Minibinder design against a Bacillales helix-turn-helix transcriptional regulator

The target was a helix-turn-helix transcriptional regulator from Bacillales, possibly a single domain of the protein.

Target sequence: MSLGKRLKEAREKCGLSQKEAAEKLNITNKVLSTYERDYRDPDTETLKKLSDLYDVSTDFLLGRDQKKKHLSKLDETVNEAIEQLKNEETLLFMKDEEIDEETAHLIKQALINGIKYVDAMKKKE

Starting binder sequence: SIEKKRKKLKKKIKKYLIAKFPAKYGYKLIVEYKLAKAEEEGSSEEEKEKIVRIAKRLNKEWKKDFEKAKKEVMEENEELAKLIEEEEKKENN

All structures and outcomes described here are computed predictions, and none has been checked by experiment.

The first candidate carried Y25H in the binder's first helix, and predicted binding was essentially unchanged. Y25 had rested against target A81 and L85 and hydrogen-bonded to E88, whereas histidine made no lasting contact with the target. The contacts do not explain why that loss cost so little. The starting design remained the current lead.

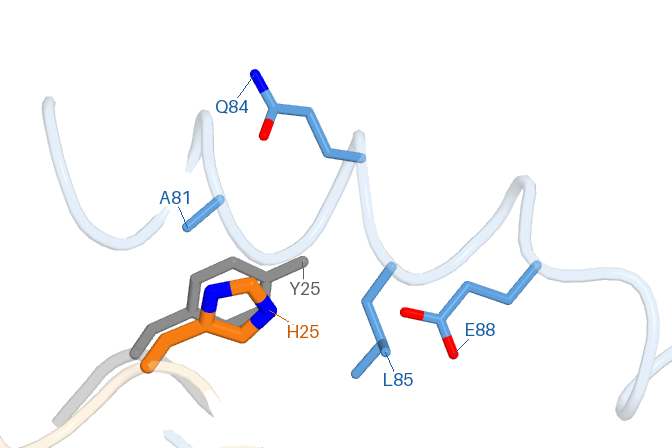
Y25H near target A81, Q84, L85 and E88, with the old side chain in gray, the new one in orange and target residues in blue. The close-ups each come from a single predicted structure, whose polar contacts are dashed; only those that persist from model to model count as bonds in the text.

With Y25L at the same position, computed binding went down sharply, and the model could no longer place the binder reliably. Leucine cannot reproduce the tyrosine's hydrogen bond to target E88, but histidine had lost that bond too without harm. A flat ring with some polarity may suit this spot better than a branched aliphatic group.

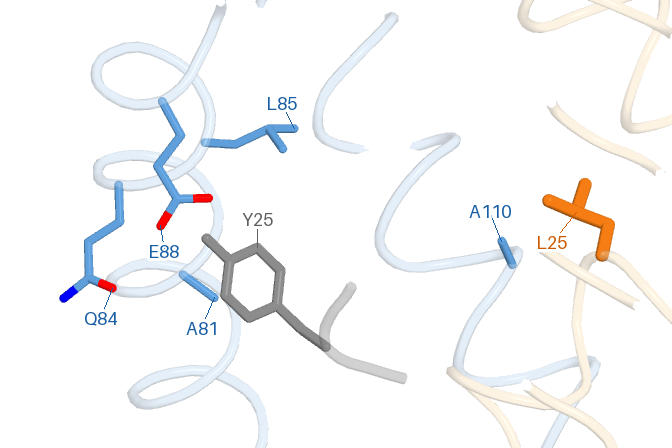
Y25L overlaid on the lead's pose, near target A81, Q84, L85 and E88.

L29S, also in the first helix, gave a much poorer predicted binder. The leucine had leaned against target T77, and with serine there was no dependable binding arrangement. A small polar side chain probably left uncovered a surface that the leucine had shielded from water.

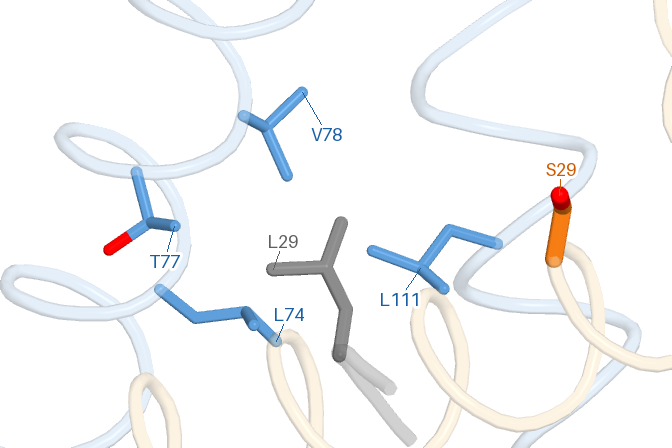
L29S overlaid on the lead's pose, among target L74, T77, V78 and L111.

The next candidate combined E47Y/K50H/W62L in the second helix, and the modelled interface deteriorated severely. In the lead, binder E47 formed a salt bridge with target K122, K50 lay against K122 and E125 and hydrogen-bonded to the E125 backbone, and W62 covered G114. The variant had no well-defined pose. Losing the charges near the target's C-terminus or the large ring over its glycine could each have mattered, but the effects could not be separated.

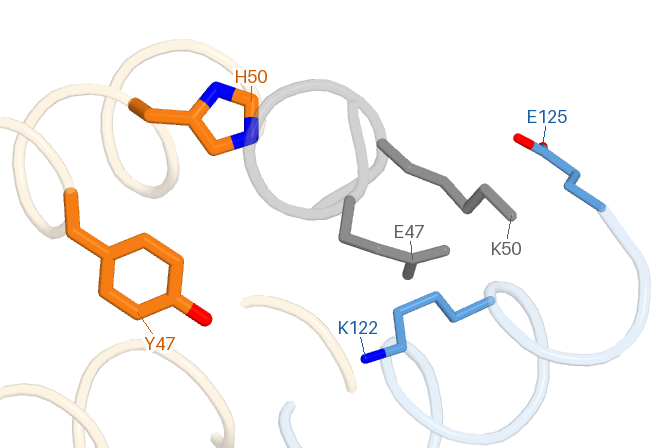
E47Y and K50H overlaid on the lead's pose, beside target K122 and E125.

For Y25H/Y33F/K50D, the predicted effect was strongly negative. Binder Y33 had sat among target H70, L71, L74 and I115, but the variant's position was too uncertain to read new contacts. Since Y25H alone had been tolerated, suspicion fell on the other mutations or on the combination. Y33F removed a hydroxyl, while K50D put a negative charge near target E125, where repulsion was plausible.

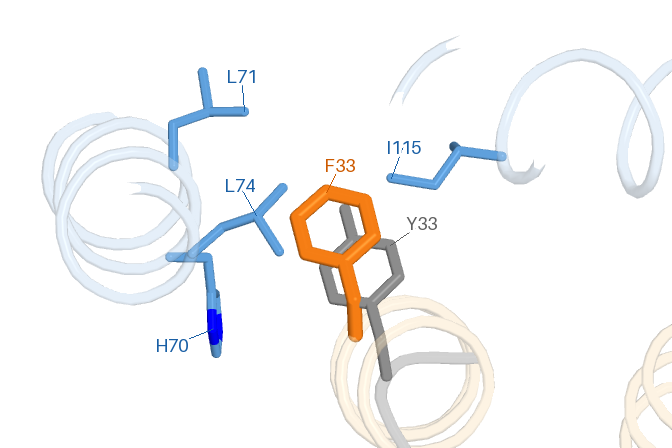
Y33F with target H70, L71, L74 and I115.

Y16I, in the first helix, sent computed binding far down. The tyrosine had only grazed target E89, yet the isoleucine variant found no convincing placement. So slight a contact does not explain the result. The ring may have supported the binder's own structure, or a side chain branched at its beta carbon may have suited the helix poorly.

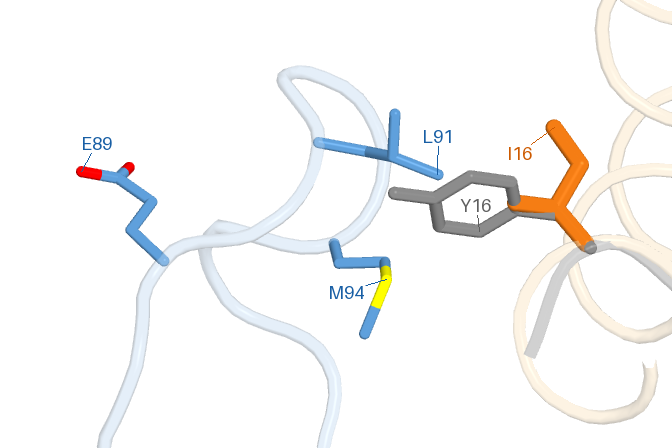
Y16I near target E89, L91 and M94.

The candidate with L58I was a far poorer predicted binder. L58, in the second helix, had fitted against target G114 and Y117, and its isomer left the complex without a trustworthy pose. Glycine has no side chain, so a partner can approach the target helix closely there. Moving the branch point toward the binder's backbone probably spoiled that fit.

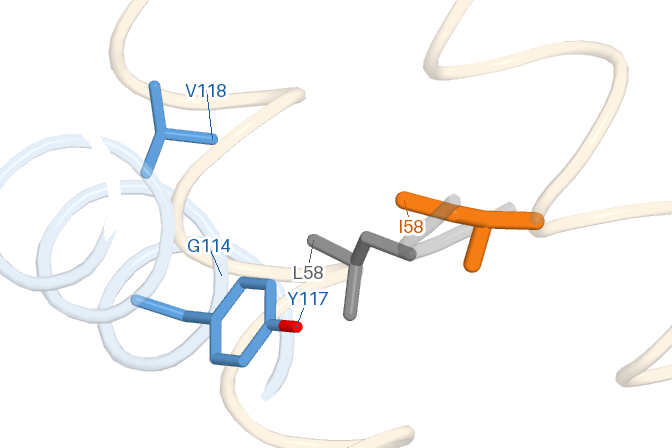
L58I overlaid on the lead's pose, by target G114, Y117 and V118.

With I18V/Y25T/Y33F, the modelled interface deteriorated. Binder V18 still met target L106, but T25 kept none of the tyrosine's contacts, and F33 retained H70, L74 and I115 while losing L71. The salt bridge from binder K24 to target E88 and the hydrogen bond from binder E40 to target H70 also disappeared. No single mutation could be blamed, although the result was consistent with a preference for a ring at position 25.

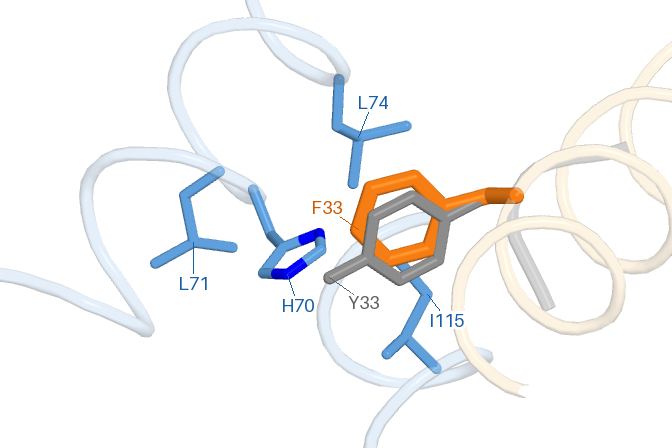
Y33F beside target H70, L71, L74 and I115.

E40D, toward the end of the first helix, had a positive predicted effect. Aspartate kept the glutamate's hydrogen bond to target H70. Elsewhere, binder I13 gained contact with target E97, and binder K34 lost contact with V118. A shorter side chain has less freedom to give up on binding and may have held the histidine at lower cost, though the contacts alone did not show why it did better. This candidate became the current lead.

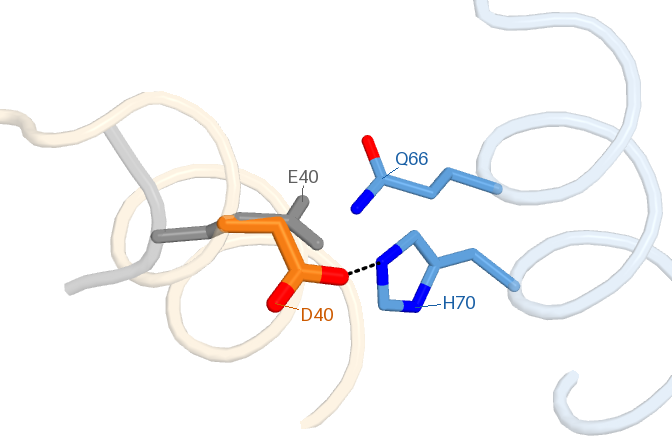
E40D near target Q66 and H70.

On that new background, A36D made computed binding fall steeply. The alanine, one helical turn from binder D40, had only brushed target H70, and the aspartate variant could not be positioned with any certainty. A second carboxylate may have repelled D40 or been costly to bury, and aspartate also supports a helix less well than alanine.

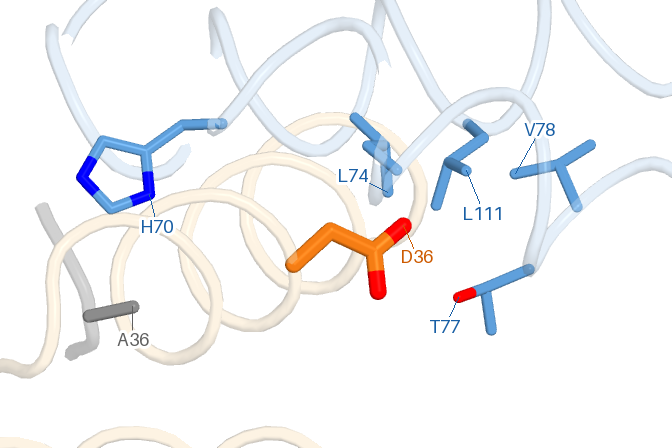
A36D overlaid on the lead's pose, with target H70, L74 and T77.

L29Y produced a poorer predicted binder. In the current lead, L29 touched target T77 and L111, whereas tyrosine made only a glancing contact with L111. The surrounding interface shifted: binder F21 traded target I82 for V78 and L111, K34 regained V118, and binder I13 and Y16 lost target E97 and M94, respectively. Taken with the serine result, this suggested a site suited to a medium-sized hydrophobic side chain.

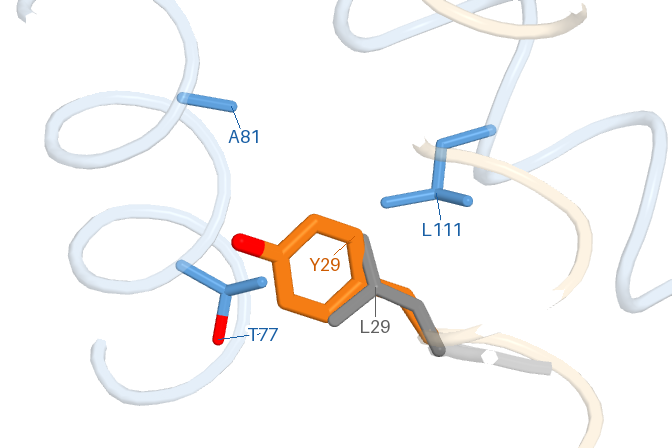
L29Y with target T77, A81 and L111, the earlier binder overlaid on the new pose.

The predicted effect of E41G was heavily negative. Binder E41 had lain against target M1, and the glycine variant had no settled binding mode. Besides removing that contact, glycine may have loosened the end of the first helix, right next to the D40 that held target H70.

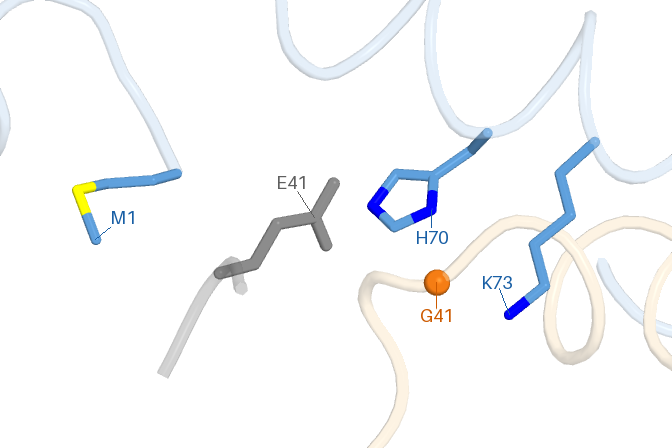
E41G overlaid on the lead's pose, near target M1, H70 and K73.

With K37L, the modelled interface improved. The lysine, in the first helix, had touched target H70, and leucine reached both H70 and K67. Binder L29 also gained target L74, A36 settled against H70, and the backbone of binder E39 formed a hydrogen bond with that of target M1. Leucine could plausibly lie along the hydrocarbon part of K67 without bringing a like charge to it. The mutation joined E40D in the current lead.

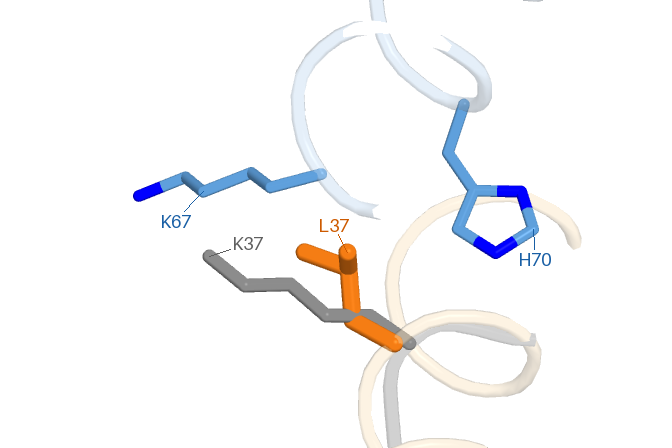
K37L against target K67 and H70.

I18T left computed binding about where it was. The isoleucine had contacted target T103 and L106, and threonine kept only L106. Backbone hydrogen bonds from binder E39 and D40 to target M1 and S2 were lost as well. Position 18 appeared to tolerate a smaller, more polar residue, but the lead stayed as it was.

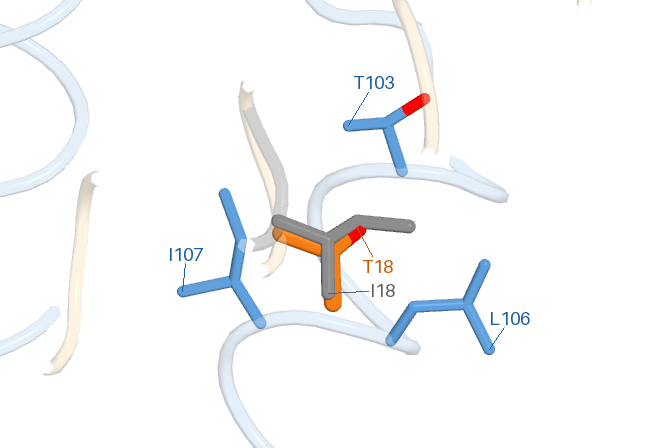
I18T near target T103, L106 and I107.

Y33Q caused a large deterioration in the modelled interface. The tyrosine had been surrounded by target H70, L71, L74 and I115, and glutamine yielded no credible pose. A flexible amide was probably a poor substitute for a broad ring on this mostly hydrophobic patch. Phenylalanine had kept most of those contacts in one earlier combination, though it was never tried alone.

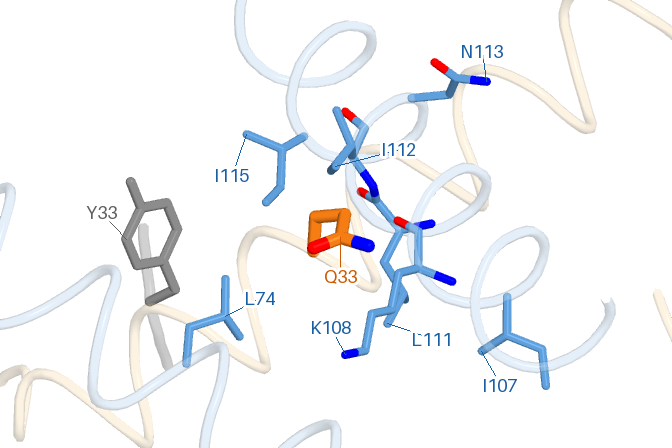
Y33Q overlaid on the lead's pose, with target residues including L74, L111 and I115.

Computed binding went down with K34Y/R57M/N77Y. Binder Y34 exchanged the lysine's salt bridge to target D119 for hydrogen bonds to D119 and the I115 backbone, plus contact with V118. M57 gave up the arginine's salt bridge to E125 and only skimmed Y117, while Y77 met F93 as the asparagine had. Binder I30 and Y33 lost target G114 and I115, respectively. The new contacts apparently did not make up for the losses, but no mutation's share could be isolated.

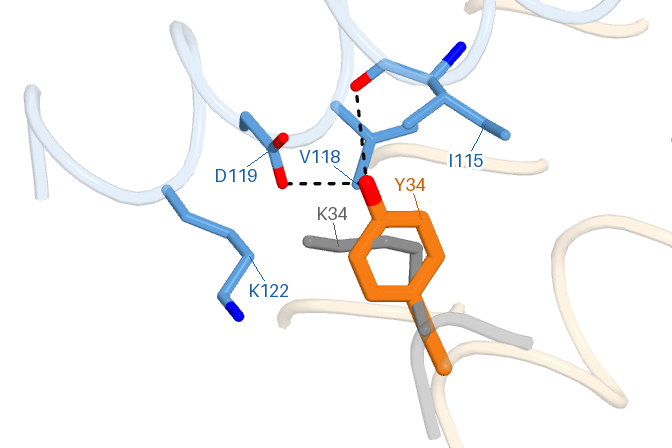
K34Y among target I115, V118, D119 and K122.

The candidate carrying I18T/K20A/P22L, all in the first helix, was a better predicted binder. Binder P22 had made no consistent target contact, whereas L22 reached A110 and L111. T18 moved from target T103 and L106 to I107. A20 lost the lysine's salt bridge to E88 and only lightly touched L85 and L91. Binder Y16 left target M94 for L92, including a hydrogen bond to its backbone.

Replacing proline may have regularized the helix while adding hydrophobic contact. Because I18T alone had been neutral, the gain probably involved K20A or P22L, but neither was tested separately. All three mutations entered the current lead.

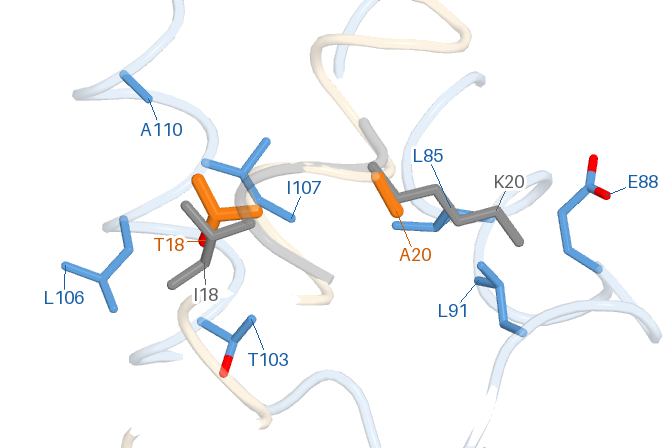
I18T and K20A, with target residues including L85, E88, L91, T103, L106 and I107.

L37F made no appreciable difference to predicted binding. Phenylalanine touched target K67 and H70 just as leucine had, while binder A36 and D40 lost their nonpolar contacts with H70. The site seemed to accept either hydrophobic residue without rewarding extra bulk, and leucine was kept.

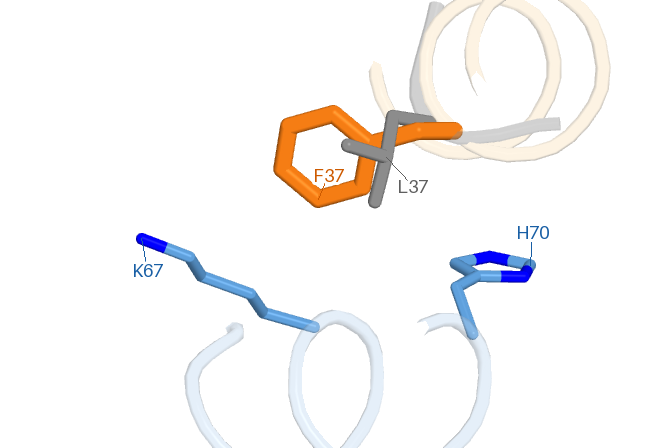
L37F against target K67 and H70.

With K34M, computed binding held about level. The binder's salt bridge to target D119 gave way to methionine contacts with I115, V118 and D119. Binder I13 and Y16 regained target M94 and K24 paired with E88, while Y16 lost L92. Hydrophobic contact may have roughly offset the missing charge pair, and the lead retained lysine.

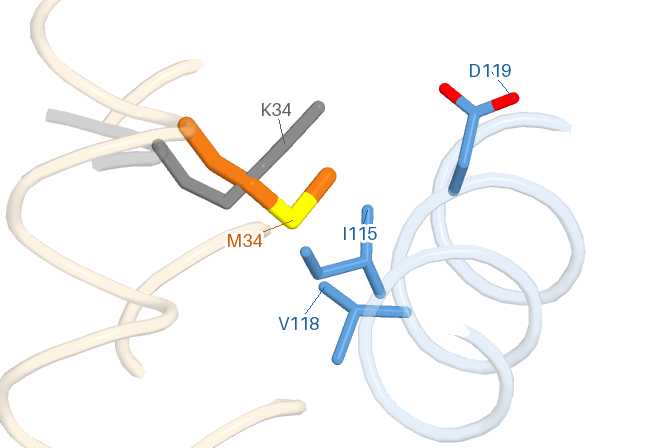
K34M beside target I115, V118 and D119.

The best design overall carried I18T/K20A/P22L/K37L/E40D. It was a far better predicted binder than the starting design, and its interface was modelled with confidence.

Final binder sequence: SIEKKRKKLKKKIKKYLTAAFLAKYGYKLIVEYKLALAEDEGSSEEEKEKIVRIAKRLNKEWKKDFEKAKKEVMEENEELAKLIEEEEKKENN

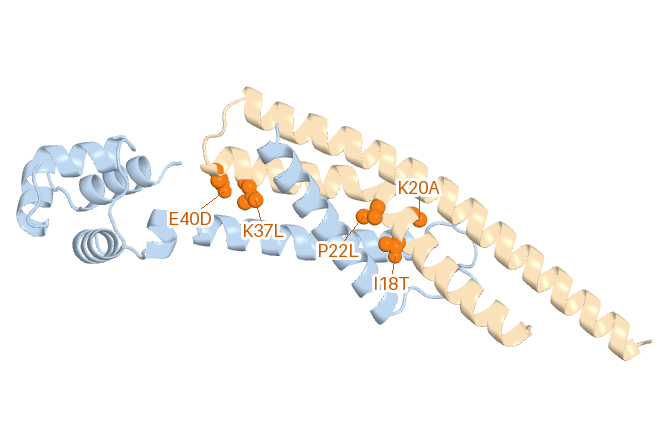
The final complex, with the target in pale blue, the binder in pale orange and side chains that differ from the start as orange spheres.

For this target, the predictions favored a continuous hydrophobic face on the binder's first helix. Binder F21 lay against target A81, I82, L85 and I107, L22 against A110 and L111, and I30 against L111, G114 and I115. Position 29 did best as leucine, contacting target L74, T77, V78 and L111. Position 33 favored its aromatic ring over glutamine, and position 25 did best with tyrosine or histidine. Around target K67 and H70, the model preferred an uncharged hydrophobic residue at binder position 37, alanine over aspartate at 36, and the short acid aspartate at 40.

On the second helix, binder I54, L58 and W62 covered the target surface around G114 and Y117, with leucine strongly favored over isoleucine at 58. Charge pairs lined the edges, linking binder K14 to target D100 and E102, E47 to K122, and R53 and R57 to E125, though none was tested alone. Binder Y16, K70, V73, M74 and N77 met the target loop at L92 and F93. Positions 18 and 34 had some latitude, accepting threonine and methionine, respectively.

The predictions argued against serine or tyrosine at binder position 29, leucine at 25, isoleucine at 16 and glycine at 41. They also favored caution at positions with little visible contact, since mutations at Y16 and A36 were among the most damaging in the model.